User: The target is an HPF/RaiA family ribosome-associated protein from Lysobacter: MPYTPEQIEAEFQRLSATLARVQARAGRGLDYELERRLDAHRRTLSDMVGADGAVLVLDTVNAGKQAMGQERPGDYLAAMETSRRTLALVLRRLRHRAEAA

The starting antibody Fv, with HC and LC each numbered sequentially, is: VH: DVQLQESGPSLVKPSQTLSLTCSVTGDFNEFLPISWIRKFPGNRLEYMGYVLDPIYRRYNPSLKSRISITRDTSKNQYYLDLNSVTTEDTATYYCANAVYDYWGQGTLVTVSA VL: DIVLTQSPATLSVTPGNSVSLSCRASQSISDLLHWYQQKSHESPRLLIKYASTLVSGIPSRFSGSGSGTDFTLSINSVETEDFGMYFCQQLSGFNRTFGGGTKLEIK

Predicted complex (target, then binder):
Amino acid sequence: MPYTPEQIEAEFQRLSATLARVQARAGRGLDYELERRLDAHRRTLSDMVGADGAVLVLDTVNAGKQAMGQERPGDYLAAMETSRRTLALVLRRLRHRAEAA
Amino acid sequence: DVQLQESGPSLVKPSQTLSLTCSVTGDFNEFLPISWIRKFPGNRLEYMGYVLDPIYRRYNPSLKSRISITRDTSKNQYYLDLNSVTTEDTATYYCANAVYDYWGQGTLVTVSA
Amino acid sequence: DIVLTQSPATLSVTPGNSVSLSCRASQSISDLLHWYQQKSHESPRLLIKYASTLVSGIPSRFSGSGSGTDFTLSINSVETEDFGMYFCQQLSGFNRTFGGGTKLEIK
Repeated sequence: MPYTPEQIEAEFQRLSATLARVQARAGRGLDYELERRLDAHRRTLSDMVGADGAVLVLDTVNAGKQAMGQERPGDYLAAMETSRRTLALVLRRLRHRAEAA
Repeated sequence: DVQLQESGPSLVKPSQTLSLTCSVTGDFNEFLPISWIRKFPGNRLEYMGYVLDPIYRRYNPSLKSRISITRDTSKNQYYLDLNSVTTEDTATYYCANAVYDYWGQGTLVTVSA
Repeated sequence: DIVLTQSPATLSVTPGNSVSLSCRASQSISDLLHWYQQKSHESPRLLIKYASTLVSGIPSRFSGSGSGTDFTLSINSVETEDFGMYFCQQLSGFNRTFGGGTKLEIK
């Protein structure tokens, strides 16, 4: 199913908003609603970005889940942010390449 | 359609660094993530890590002190370096993409004196 | 690390019969489980991704089910080319561990 760059960016922004909520609640135990949202974002965004971006989507979601469940979430929050930023960079470069073509 | 092929030495002495190359051909973009996986005698598979672009890496924590996975974008080659090997590093080494739907054919590396 | 336990270790079957292979995770991994086939002297081949999604080009006699900790690979009407090793892999943890494998062999 083809997706536009605008659809992909919108889903990435929705994931980012959910991750901000994860950061705000980190270390307070699992929040099943946030976990459910993260899983939905993972499924949708991974389908949109294909294999090249799916590994970063997976790493970002998994780090967010770990940050919620761990008493000392700092390393997981750092991993989450690193993979999210890398994903944003990859999506921006792929969008530029598609527009130039 | 992506093709992966491992290359490197088949025999390495203990304490040396094992260095392997994964060469990539076909239709892929600059962000193709490549994983290394190895299969020990006795059919046990082990994820080693992956690289996506020159700076993003994720390693198996048990190997983190001795592993390096890198990429040369100009040559479409990815490299595995495993330091300080022992006979327990004898395995068939595979490269694959990071979601594992493309695999190389594997290369057997024996570590012995 | 998340441990994946595959059972049985060996499964003998007459072609034409159906089988189910089990993979159990030591903690919940949602649907983040892949299934692979590996025949002698070949590379692993991805069969099922994310617990239940059949990979393009894989025969429809293969299917996957489960989520959380208990996962099943089913082969309906086993064919002679299906014999070999089957592995599960989880993608939920930092270390993407594999199960120990199930050998599918002719009875």

Reply: Every structure and outcome here comes from prediction rather than measurement.

User: What happens with HC L32→S and HC R58→D?

Reply: This mutant is predicted to destabilize the complex greatly. HC 32 only grazes target D52 either way, but HC 58 loses its salt bridge to target D59. HC Y56 also loses its hydrogen bond to D59 and its packing against target T86. Placing an acid near D59 may be the problem.

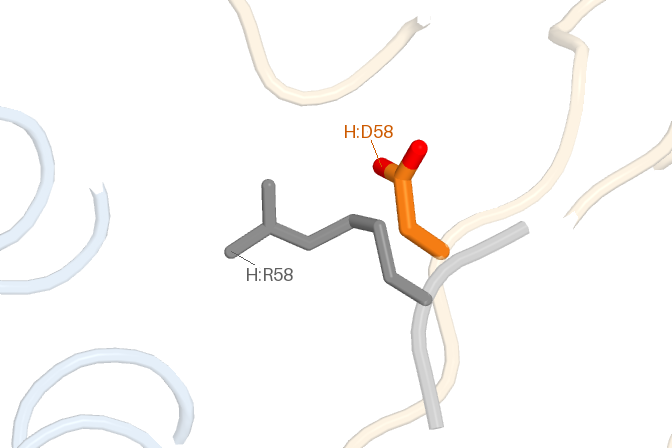
HC R58→D, with the old binder overlaid on the new pose, shows the old side chain gray and the new orange, with no target residue (blue in close-ups) near enough to draw. Here and below, any dashes link polar atoms that lie close in one sampled model; some don't hold up in repeat predictions, and the text doesn't count them.

User: How about HC A98→M, LC L91→S and LC F94→E?

Reply: Together they are predicted to destabilize the complex. The three positions give up packing against target V55, L58 and Y76, respectively. Although HC Y100 gains contact with target A51, the lost nonpolar contact probably matters more.

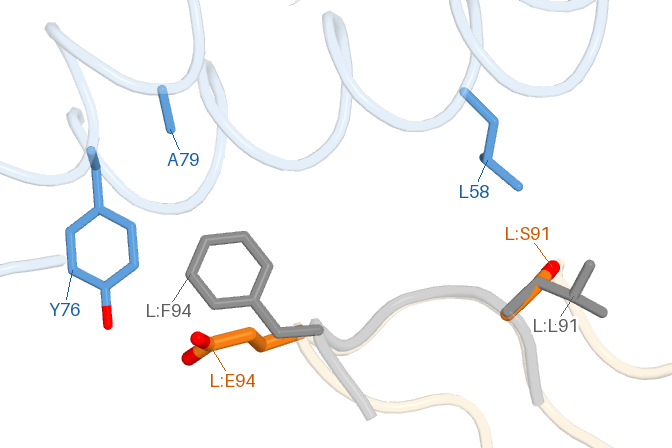
LC L91→S and F94→E are shown with target L58, Y76 and A79.

User: And HC P33→H with LC L32→E and LC F94→K?

Reply: Predicted stability is about unchanged. HC H33 hydrogen-bonds to target D52, and LC K94 still lies against target Y76. LC E32 forms salt bridges with target R42 and K65 but sits near the acidic D39, while HC A98 loses target V55. Gains and costs may cancel.

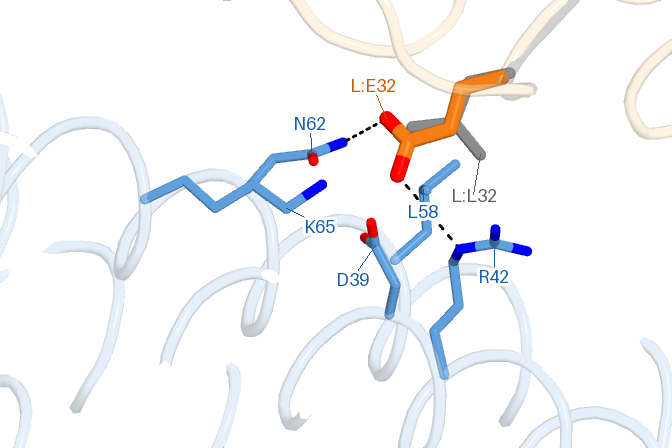
LC L32→E is shown with target D39, R42, L58, N62 and K65.

User: What do HC L52→I, LC D31→E and LC S92→L do?

Reply: They leave the modelled complex about as stable as the reference. HC I52 still packs against target L56, and LC E31 keeps the salt bridges to target R42 and R43. LC L92 retains a backbone hydrogen bond to target N62 and adds packing there.

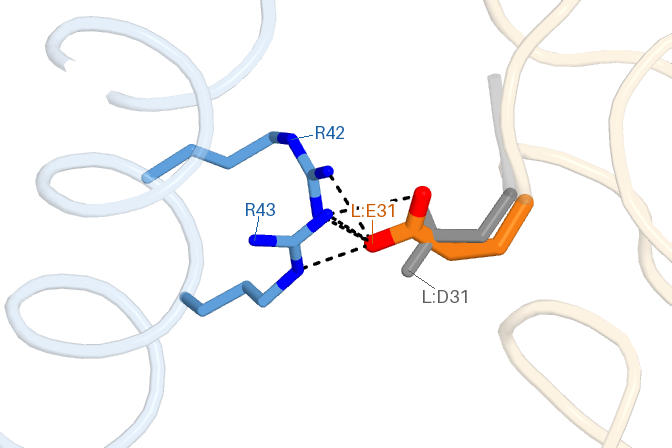
LC D31→E appears beside target R42 and R43.

User: What about HC Y56→I, HC R58→K and HC A98→N?

Reply: These are predicted to destabilize the complex severely. No reliable pose emerges, so the new contacts are unknown. In the reference, HC Y56 lies against target L56, T82, S83 and T86 and hydrogen-bonds to D59. Isoleucine lacks its ring and hydroxyl, though the other edits may contribute.

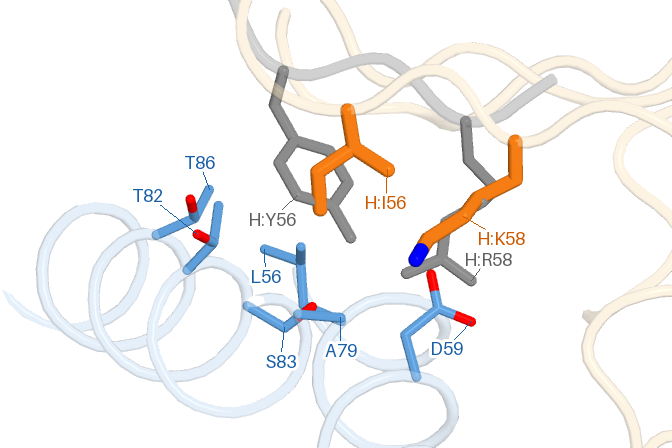
HC Y56→I and R58→K are shown with target L56, D59, A79, T82, S83 and T86.

User: How does HC Y50→F fare with LC S92→T and LC F94→I?

Reply: Little change in stability is predicted. HC F50 keeps target V55 but loses the hydrogen bond to D59. LC T92 drops the backbone bond to target N62, and LC I94 leaves target Y76. These contacts appear dispensable here.

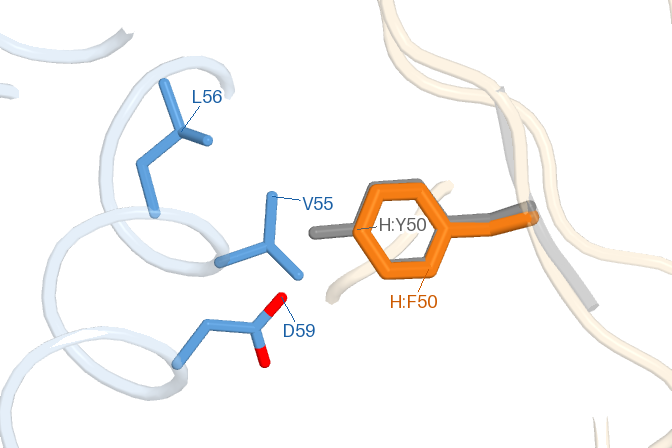
HC Y50→F is drawn with target V55, L56 and D59.

User: Suppose the edits are HC F31→N, L32→H and P33→Q?

Reply: The mutant is predicted to destabilize the complex. HC F31 packs against target V90, R93 and L94; asparagine hydrogen-bonds to R93 but loses L94. HC H32 gains a hydrogen bond to target D52, while HC Q33 stops packing there. The polar gains probably cannot replace the ring's nonpolar contact.

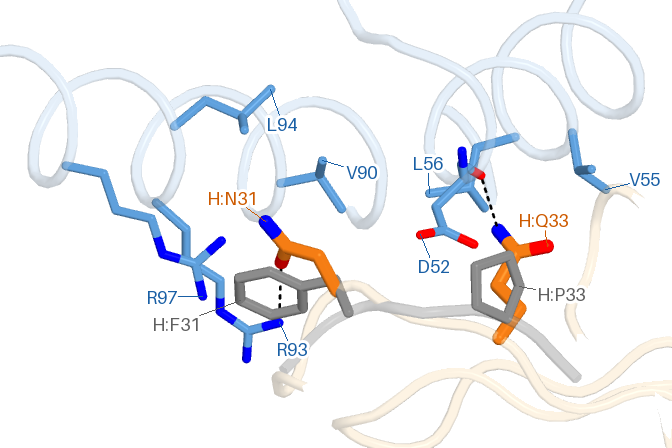
HC F31→N and P33→Q are shown with target D52, V55, L56, V90, R93, L94 and R97.

User: What comes of HC V99→L and LC L32→Y?

Reply: This pair is predicted to stabilize the complex, and the mutant becomes the reference. HC 99 shifts from target A51 to A54 and V55. LC Y32 keeps the packing against target R42 and L58 and adds packing and a hydrogen bond to D39, while LC Y50 gains R42. Tyrosine seems suited to this partly charged, partly nonpolar patch, but either edit could be responsible.

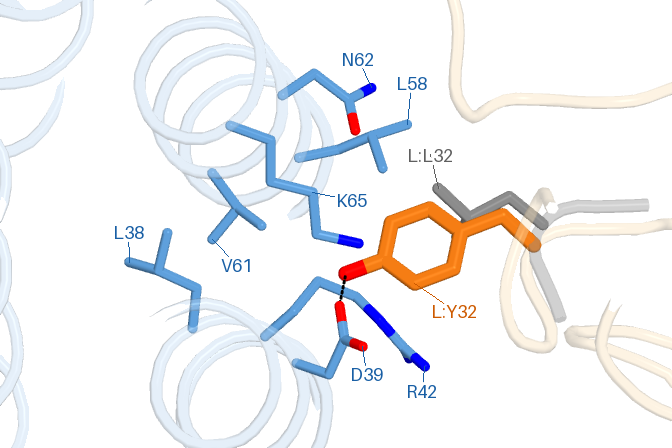
LC L32→Y is shown with target L38, D39, R42, L58, V61, N62 and K65.

User: And HC Y56→S, LC L91→T and LC S92→L?

Reply: A large destabilization is predicted, with no dependable pose to inspect. Serine is probably too short to cover HC Y56's patch on the target, and threonine offers target L58 less nonpolar surface than LC L91 does. Both mutants lacking HC Y56 lose their pose, which suggests it is an anchor.

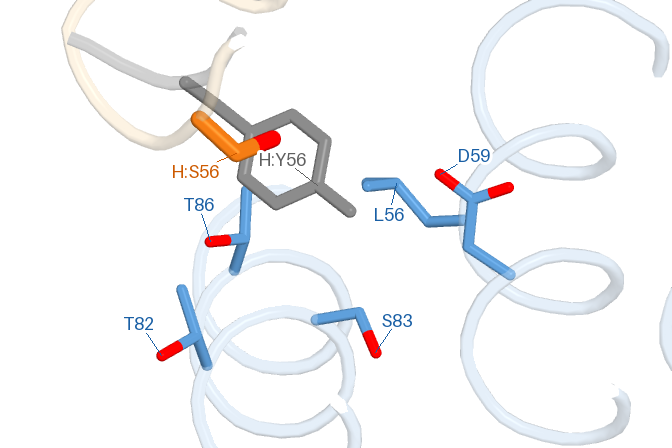
HC Y56→S, overlaid on the reference pose, is shown with target L56, D59, T82, S83 and T86.

User: What about HC N29→D and HC D101→S?

Reply: Predicted stability hardly moves. HC 29 goes from grazing target D52 and R97 to forming a salt bridge with R97, perhaps offset by repulsion from D52. HC 101 loses only a faint contact with target A51.

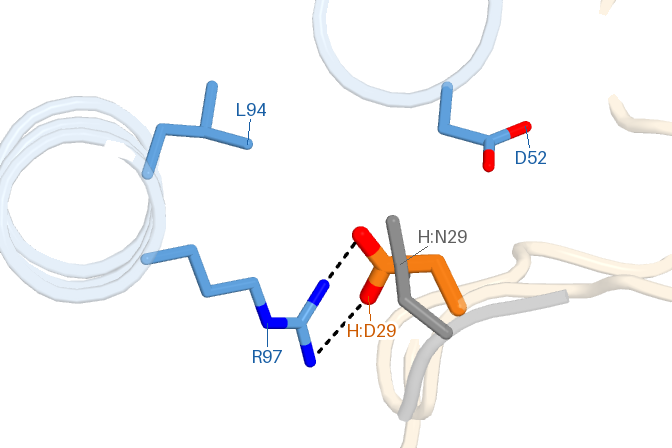
HC N29→D is drawn with target D52, L94 and R97.

User: How do LC Y32→W and LC L91→I compare with the reference?

Reply: They are predicted to destabilize the complex sharply. Tryptophan reaches target V61 and K65 but loses D39. LC I91 keeps target L58 without the backbone bond to N62. HC L99 slips from target V55 toward A51, and LC F94 loses target A63, so the bulkier ring may be shifting the interface.

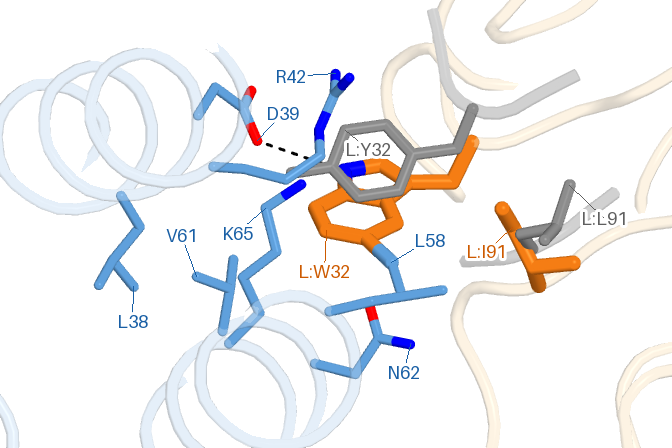
LC Y32→W and L91→I are shown with target L38, D39, R42, L58, V61, N62 and K65.

User: And HC N97→G, LC Y32→N and LC L91→F?

Reply: Destabilization is predicted. LC N32 only brushes target R42, L58 and N62, and no longer holds D39. LC F91 preserves leucine's contacts, HC 97 loses a marginal touch on target A51, and HC R58 loses target D59. The missing tyrosine is a plausible cause.

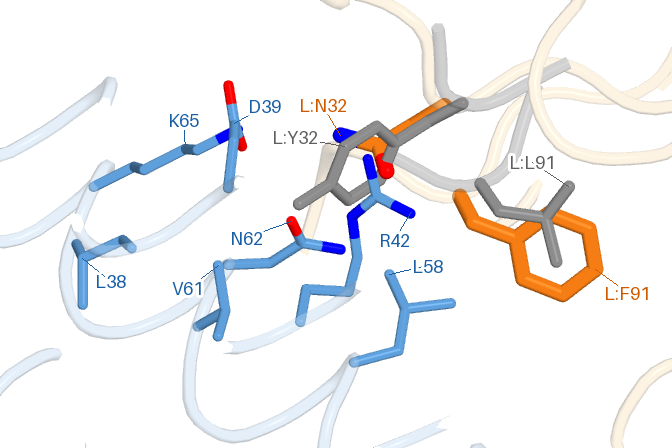
LC Y32→N and L91→F appear with target L38, D39, R42, L58, V61, N62 and K65.

User: What if LC Y32→L accompanies LC L91→I?

Reply: That is predicted to destabilize the complex. LC I91 keeps its contacts with target L58 and N62, while LC L32 packs against R42 and L58 but loses D39, pointing to that contact's value. The tryptophan mutant differs only at LC 32 and fares worse, so size alone does not help.

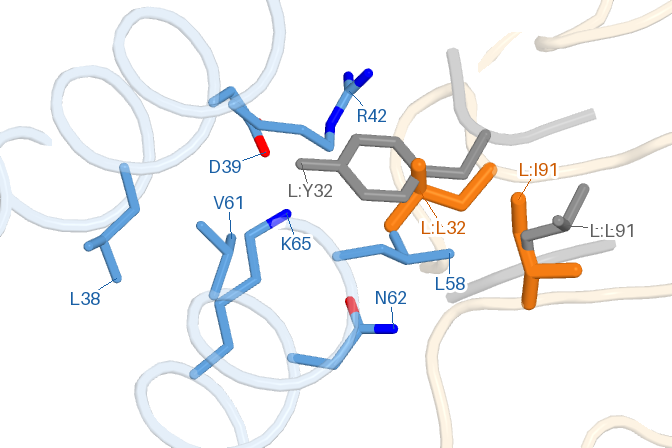
LC Y32→L and L91→I are drawn with target L38, D39, R42, L58, V61, N62 and K65.

User: What do HC L32→H, LC S30→I and LC Y32→Q give?

Reply: They are predicted to destabilize the complex strongly. LC I30 packs against target D39 but cannot make serine's hydrogen bonds to D39 and K65. LC Q32 keeps only target R42, HC H32 stays peripheral, and HC L99 trades target A54 and V55 for A51. Losing both hydroxyls near D39 probably contributes.

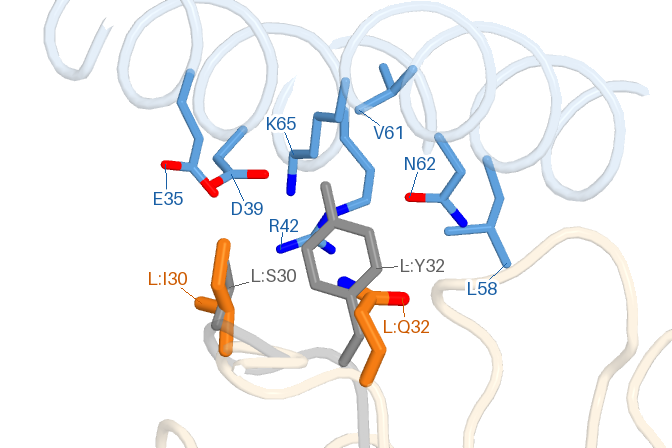
LC Y32→Q and S30→I are shown with target E35, D39, R42, L58, V61, N62 and K65.

User: How about HC N29→T, HC D101→E and LC G93→S?

Reply: These are predicted to stabilize the complex, and the mutant becomes the reference. HC T29 turns a glancing contact with target D52 into a hydrogen bond, without adding a like charge. HC 101 and LC 93 still only skim target A51 and N62, and HC R58 loses its salt bridge to target D59. The contacts explain the gain only in part.

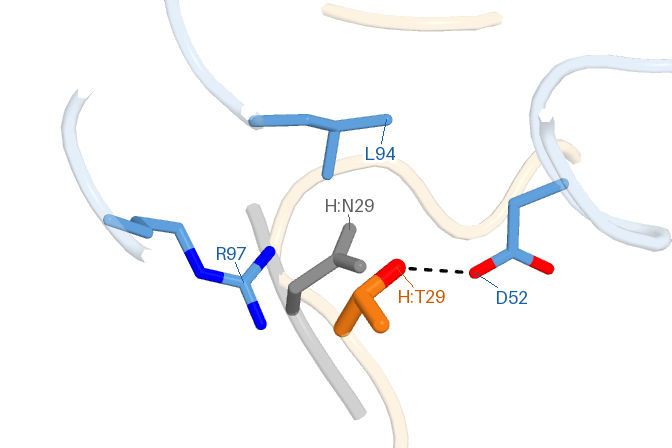
HC N29→T is shown with target D52, L94 and R97.

User: Which design is best overall, and what does this target want?

Reply: The best predicted design carries HC N29→T, V99→L and D101→E with LC L32→Y and G93→S: VH: DVQLQESGPSLVKPSQTLSLTCSVTGDFTEFLPISWIRKFPGNRLEYMGYVLDPIYRRYNPSLKSRISITRDTSKNQYYLDLNSVTTEDTATYYCANALYEYWGQGTLVTVSA VL: DIVLTQSPATLSVTPGNSVSLSCRASQSISDYLHWYQQKSHESPRLLIKYASTLVSGIPSRFSGSGSGTDFTLSINSVETEDFGMYFCQQLSSFNRTFGGGTKLEIK

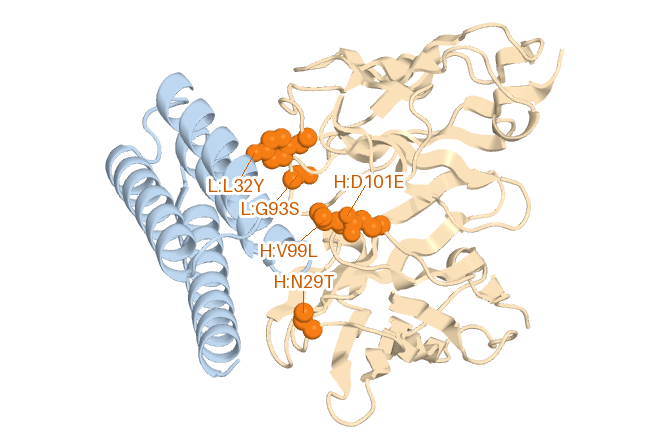
The final complex shows the target pale blue, the binder pale orange and side chains changed from the start as orange spheres.

Although the edits come in groups, the predictions favor aromatic anchors: HC Y56 against target L56, T82, S83 and T86, HC F31 against V90, R93 and L94, and LC Y32 spanning D39, R42 and L58. They also favor leucine at HC 99 by target A54 and a nonpolar LC 91 on L58.

Around these, the favored design places small hydroxyl side chains at HC 29 and LC 30 for target D52 and K65, an acid at LC 31 for R42, and LC R96 opposite D59. LC 94 tolerates variety. The predictions argue against replacing the anchors, even with tryptophan at LC 32, and against an acid at HC 58.